Designing an antibody Fv against the SPOCD1 TFIIS central domain

This site asks an antibody to cover hydrophobic helical surface while accommodating the acidic and polar side chains around it. The target is the TFIIS central domain of human SPOC domain-containing protein 1.

Target sequence: VRGTVVRSMQEVLWTRLRELPDPVLSEEVVEGIAAGIEAALWDLTQGTNGRYKTKYRSLLFNLRDPRNLDLFLKVVHGDVTPYDLVRMSSMQLAPQELARWRDQEEKRGLNIIEQQQKEPC

Starting Fv: VH: QITLKESGPTLVKPTQTLTLTCSFSGFSLSTKGVYAGWIRQPPGKALEWLALIASDGSTIHTTSLKTRLTISKDTSKNQVVLTMTNMDPVDTATYYCARLTFNPKTYRYVVDIWGQGTTVTVSS VL: ELVLTQPPSVSAAPGQKVTISCSGSSSNTGRFVASWYQQLPGTAPKLLIYDNNKRPSGIPDRFSGSKSGTSATLGITGLQTGDEADYYCGTPYNLLIPVVFGGGTELTVL

Predicted complex (target, then binder):
Amino acid sequence: VRGTVVRSMQEVLWTRLRELPDPVLSEEVVEGIAAGIEAALWDLTQGTNGRYKTKYRSLLFNLRDPRNLDLFLKVVHGDVTPYDLVRMSSMQLAPQELARWRDQEEKRGLNIIEQQQKEPC
Amino acid sequence: QITLKESGPTLVKPTQTLTLTCSFSGFSLSTKGVYAGWIRQPPGKALEWLALIASDGSTIHTTSLKTRLTISKDTSKNQVVLTMTNMDPVDTATYYCARLTFNPKTYRYVVDIWGQGTTVTVSS
Amino acid sequence: ELVLTQPPSVSAAPGQKVTISCSGSSSNTGRFVASWYQQLPGTAPKLLIYDNNKRPSGIPDRFSGSKSGTSATLGITGLQTGDEADYYCGTPYNLLIPVVFGGGTELTVL
């Protein structure tokens, strides 16, 4: 069961990566990403139970979804790690919410730094 | 014993193209899971990763210099070549060839072997 | 963007202990994994520590590493004059930026 999950994840990632105009990763690295996602998922669920299978199908759906290029790119670029990915909710996996959340967090971080720099010790 | 040796010009004029070659001894560039790459250090500044190439020929370049960098390899000569176009005085640095290993389970690269480096000065 | 900050220099007497710090920015705190490199004068850099605290074969155990949050520390005990070198920390950032380096720390053994 676990080996089938890894192979399915690898196939989805590799097929989609090769459709991009400038694929930057080797098949070896993509295989490692797929194995890492499965390992993180198994560690989270402690087995191949219903939680494991439900989350696995959700991840495959979102990584295959042509409207969700942002999640796919973050995963294959390593900006979202396997550990983070398996812990994301359905809302966090959504294409438009993920992009908006990231932009707002970046702007908030800059504002906090500016305020701290204006307050002398 | 594994060694990496950089070769190429030490002085380049602005706008010229720099070509550096790294020769590997005691190790094959075809080894799975191992990458070769280039790192530079301008005088008095931080080390900066530039590019790497995998055993299967896949390449990655630092984003800020991507349009200026080309990395390639010749497995029959066990060599890696870096080309950098439109050189500028700010590109003056020591350029290191490096071997990196990648653990796909942990998403970790490690620079495990470095060349001695070659200093390239960009000046008229 | 991840920036690694090191002190520009440290010094200590032979036989003493020294630590070298490496501080990362807060923007990617959960993924900071430290490596350390030694560059003796006139030589190539050499890997000392990887995965925060692991030593490659041939590195004596008087070199140690630790990490807390976005900060890492290289420790050197029983300092020898041959330890006088530049020390760099590094960390992977993502799959497109395999390594980000600190500015380096010059260790002087007095």

Structures and outcomes here are all inferred from computational predictions, and none is measured. Numbering is sequential along each chain; antibody residues carry VH or VL, and unprefixed residues are the target's. Each step mutates the parent sequence, the best design so far.

Initially, VH Tyr107 in CDR-H3 lies against Ile33, Gly78 and Pro82. VL Leu95 in CDR-L3 touches Val29, Ile33, His77 and Gly78, with a backbone-to-backbone hydrogen bond to His77. VH Lys66 and VL Arg31 form salt bridges with Asp22 and Asp84, respectively.

With VH Y35L and VH P104S, the antibody may well bind less avidly, the prediction suggests. VH Tyr35 in CDR-H1 rests on Val29 and VH Pro104 on Gly32. The mutant has no reliable placement, so I can't say which ring is missed.

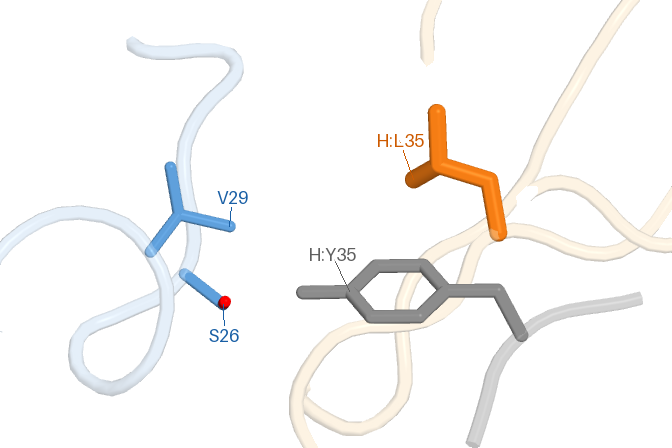
VH Y35L near Ser26 and Val29, with the old side chain gray, the new one orange and target residues blue. In every panel, a dashed line is a polar contact in that particular model; the text follows the consensus of the predictions, so the two can differ.

VH Y35T with VL L95H is predicted to be unfavorable for binding. No trustworthy complex emerges. Both mutations add polarity where the parent sequence covers Val29, which may be the trouble.

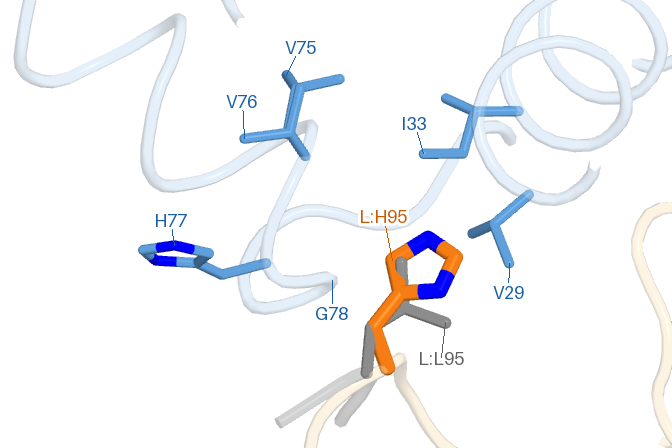
VL L95H among Val29, Ile33, His77 and Gly78.

I'd call VH G33N plus VH T59W a predicted loser for binding. The VH Gly33 backbone hydrogen-bonds to Glu28, while VH Thr59 only grazes Val24. Either larger residue might crowd its loop, but the mutant's position is uncertain.

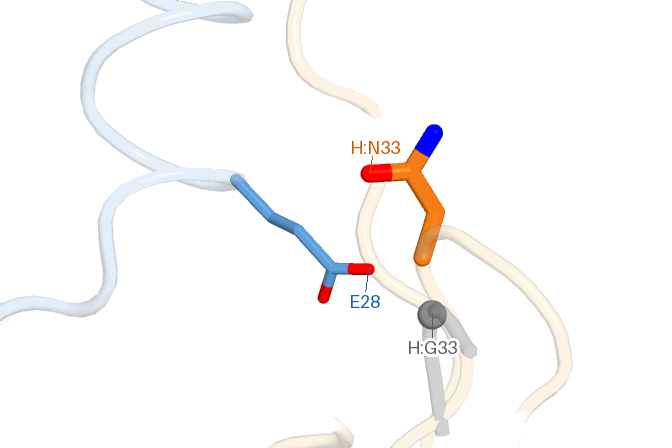
VH G33N beside Glu28.

The antibody bearing VH Y35H and VH Y107F is expected to stick about as well as the parent sequence. It shifts: VH His35 hydrogen-bonds to Glu28 instead of covering Val29, and VH Phe107 trades Gly78 for Gly32 while keeping Ile33 and Pro82. Gains and losses apparently cancel, and neither mutation is kept.

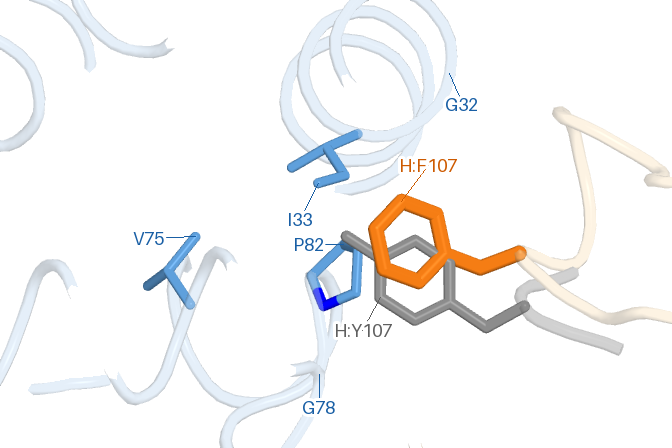
VH Y107F with Gly32, Ile33, Gly78 and Pro82.

The form with VH F102K and VL N94L performs worse than the parent sequence in the model. It cannot be placed with confidence. Plausibly, lysine suits Val29 less than VH Phe102 does, and leucine cannot reproduce VL Asn94's hydrogen bond to Asp79.

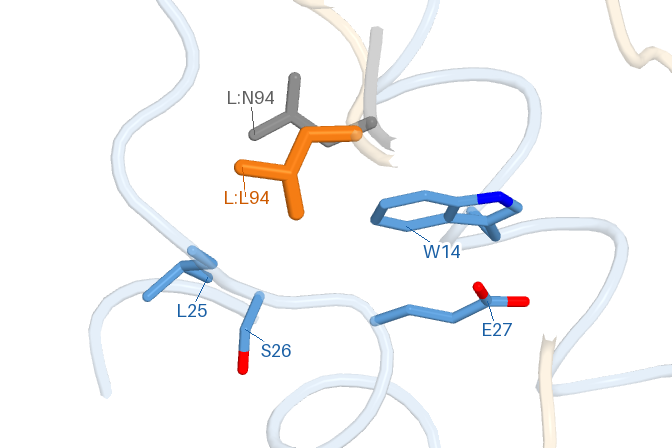
VL N94L, old antibody overlaid on the new pose, with Trp14, Leu25, Ser26 and Glu27.

Bottom line on VH G57D with VH Y107W: improved predicted binding. VH Trp107 keeps Ile33 and Pro82, leaves Gly78, and spreads onto Gly32, Gly36 and Thr81. Glycines leave a helix face open for a broad ring to lie on. VH Asp57 makes no persistent contact, but its contribution cannot be separated out. Both mutations enter the parent sequence.

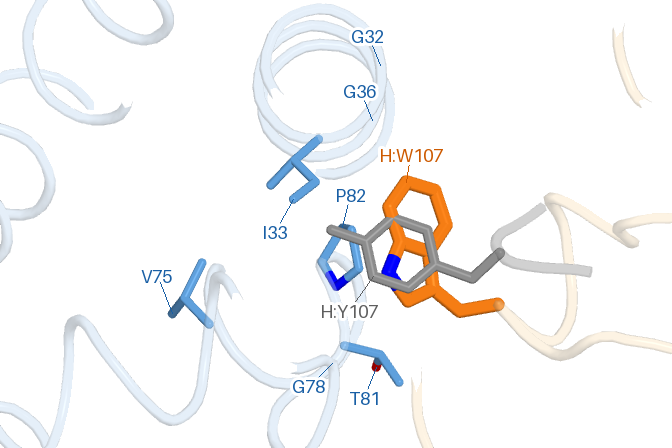
VH Y107W with Gly32, Ile33, Gly36, Thr81 and Pro82.

VH W107F is computed to be neutral for binding. Phenylalanine covers the same residues except Thr81; elsewhere, VH Tyr35 gains hydrogen bonds to Ser26 and Glu28, and the Asp84 salt bridge goes. A smaller aromatic seems sufficient, though tryptophan stays.

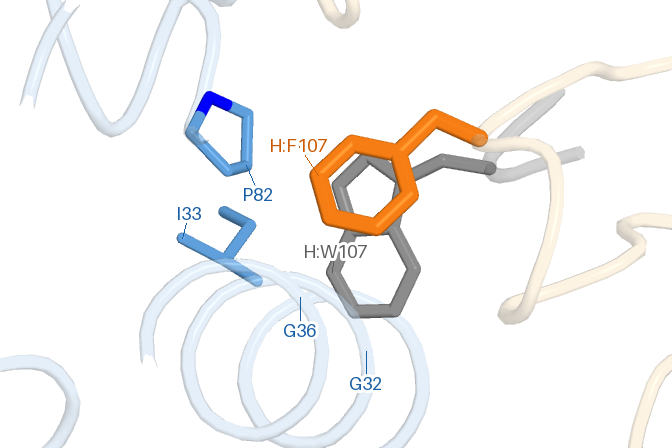
VH W107F, old antibody overlaid on the new pose, with Gly32, Ile33, Gly36 and Pro82.

I'd call VH D56T with VL N94R a heavy loser for predicted binding. VH Asp56 in CDR-H2 hydrogen-bonds to Ser26, despite sitting near the like-charged Glu28, and VL Asn94 bonds to Asp79. The mutant finds no dependable arrangement; perhaps these short polar contacts matter more than net charge.

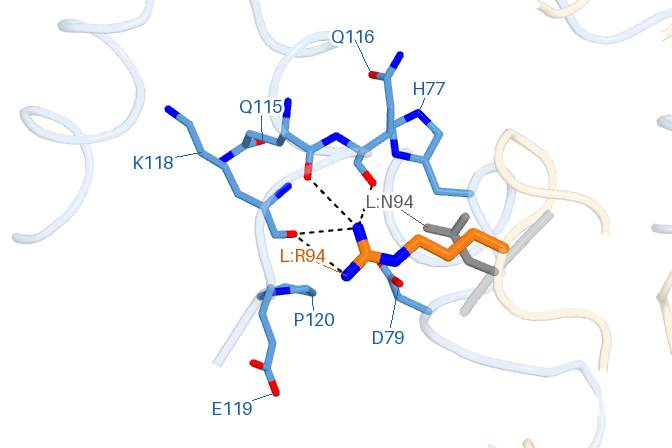
VL N94R with His77, Asp79 and Glu119.

The antibody bearing VH W107T and VL L96Q is predicted to stick less well than the parent sequence. Of the tryptophan's partners, VH Thr107 retains only Pro82. VL Gln96 keeps leucine's contacts with Val24 and His77 and adds a hydrogen bond to the latter. I suspect the missing ring, although the bonds to Asp79 and Asp84 also disappear.

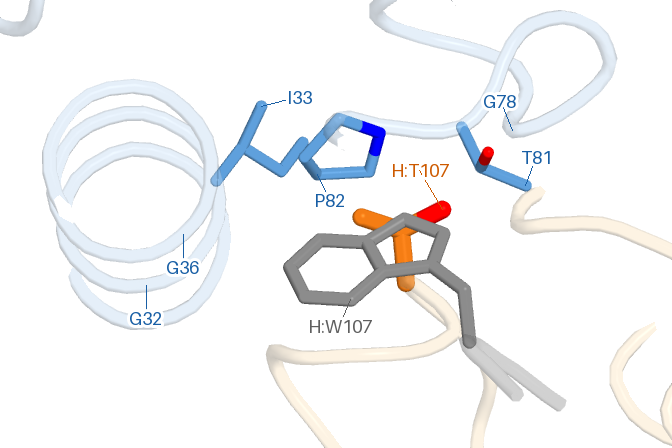
VH W107T with Gly32, Ile33, Gly36 and Pro82.

The form with VH T106N and VH W107F performs on a par with the parent sequence in the model. VH Asn106 gives up only a glancing touch on Thr81, and phenylalanine again covers most of the tryptophan's patch. Neither is retained.

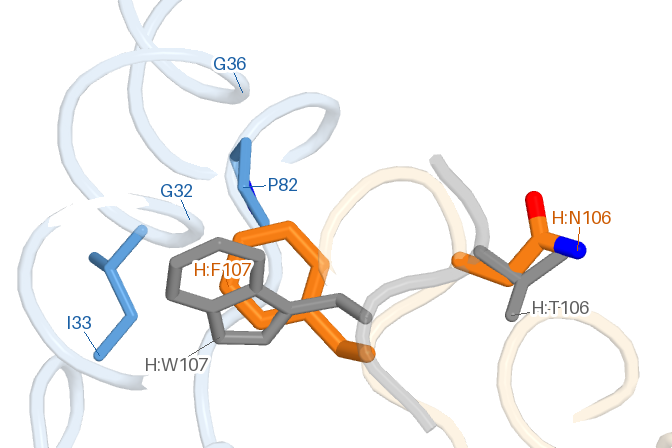
VH W107F and VH T106N, old antibody overlaid on the new pose, with Ile33 and Pro82.

Bottom line on VH I60V with VL L95N: far poorer predicted binding. VH Ile60 merely brushes Val24, whereas VL Leu95 sits against Ile33, His77 and Gly78. A polar amide there seems the likelier cost, but there is no credible mutant complex to inspect.

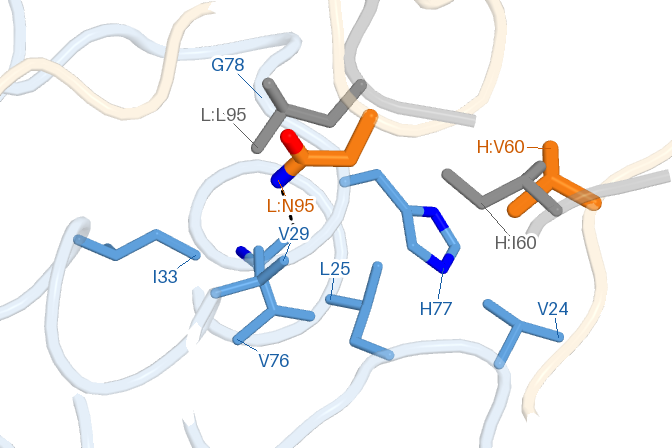
VL L95N and VH I60V with Val24, Ile33, His77 and Gly78.

With VH S58L and VL L95H, the antibody is predicted to bind far less avidly. VH Ser58 lies against Ser26, where leucine may be too bulky, and histidine may fit VL Leu95's hydrophobic seat poorly. The new geometry is unresolved, so both remain guesses.

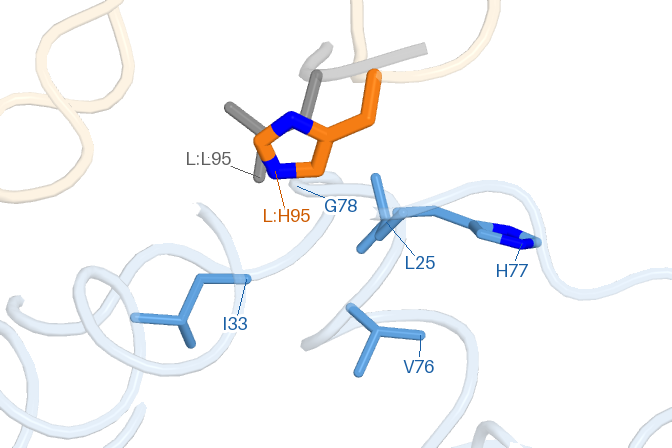
VL L95H with Leu25, Ile33, His77 and Gly78.

VH S58A is favorable for predicted binding. Alanine keeps the Ser26 contact and adds Leu25, suggesting that a methyl suits this spot better than serine's polar group. VH Phe102 and VL Leu95 regain Val29, while VH Trp107 leaves Gly36 and the Asp84 salt bridge is lost. Made alone, this mutation earns the credit and is carried forward.

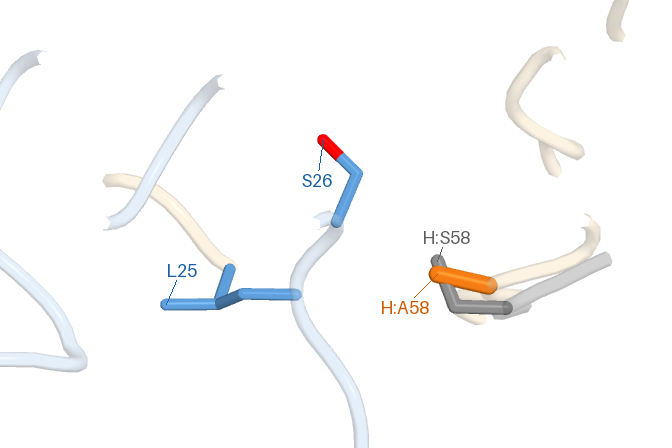
VH S58A, old antibody overlaid on the new pose, with Leu25 and Ser26.

I'd call VH Y35F with VH D112E a predicted winner for binding. VH Phe35 stays on Val29 without tyrosine's hydrogen bonds to Ser26 and Glu28, and VL Leu95 picks up Leu25. Those bonds may barely repay stripping water from the hydroxyl. Neither acid at VH 112 holds a target contact, though an indirect effect is possible. Both mutations are kept.

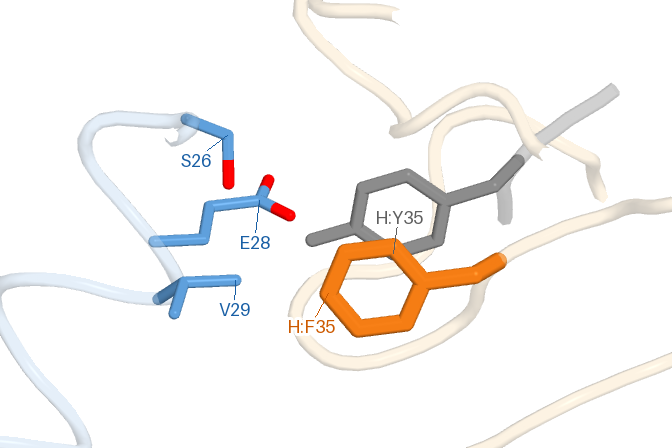
VH Y35F with Ser26, Glu28 and Val29.

The antibody bearing VH P104A and VH W107F is expected to stick about as well as the parent sequence. By now VH Trp107 hydrogen-bonds to the Ile33 backbone and reaches Ile37, Val75 and Val80. In a shifted pose, phenylalanine covers Gly32, Ile33, Gly36 and Pro82, perhaps making up for VH Ala104 leaving Gly32. The parent sequence stands.

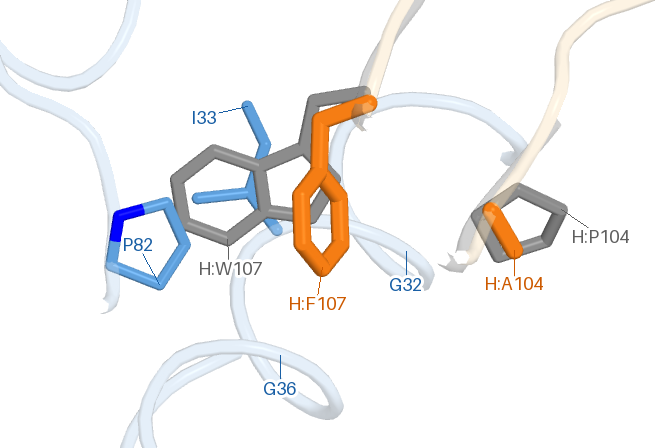
VH W107F and VH P104A, old antibody overlaid on the new pose, with Gly32, Ile33 and Pro82.

The VH K105W form is modelled on a par with the parent sequence. Lysine skims Pro82, while tryptophan leans on Ala39, probably too peripheral a contact to matter. It is not adopted.

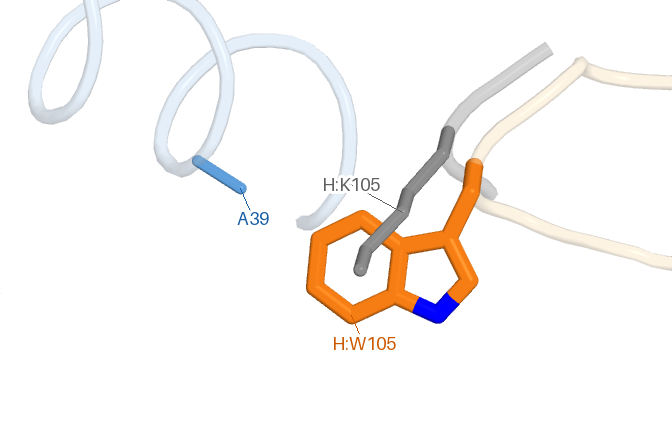
VH K105W beside Ala39.

The best design overall carries VH Y35F, G57D, S58A, Y107W and D112E, with VL unchanged. It is predicted to bind far better than the start, with moderate confidence in the modelled interface.

Final Fv: VH: QITLKESGPTLVKPTQTLTLTCSFSGFSLSTKGVFAGWIRQPPGKALEWLALIASDDATIHTTSLKTRLTISKDTSKNQVVLTMTNMDPVDTATYYCARLTFNPKTWRYVVEIWGQGTTVTVSS VL: ELVLTQPPSVSAAPGQKVTISCSGSSSNTGRFVASWYQQLPGTAPKLLIYDNNKRPSGIPDRFSGSKSGTSATLGITGLQTGDEADYYCGTPYNLLIPVVFGGGTELTVL

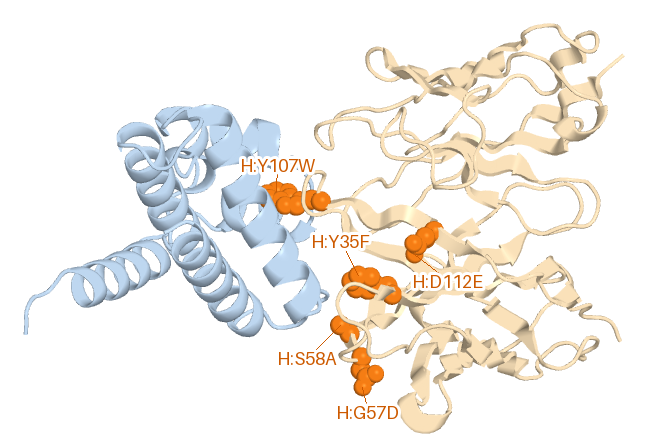
The final complex, target pale blue and antibody pale orange, with side chains changed from the start as orange spheres.

The predictions favor hydrophobic cover over Val29, Ile33 and Pro82. At VH 107 that means an aromatic ring, with tryptophan and phenylalanine comparable. They also favor a ring at VH 35, where the hydroxyl is dispensable, alanine at VH 58 beside Leu25 and Ser26, and leucine at VL 95 against Ile33 and His77. Around this core, the best design has hydrogen bonds from VL Asn94 to Asp79 and VH Asp56 to the Glu27 backbone, and salt bridges from VH Lys32 to Glu31 and VH Lys66 to Asp22.

The warnings all come from paired mutations, so individual blame is tentative. The predictions lean against polar residues at VL 95, non-aromatic ones at VH 35 or VH 107, lysine for VH Phe102, and replacing the short hydrogen-bonding side chains at VL 94 and VH 56.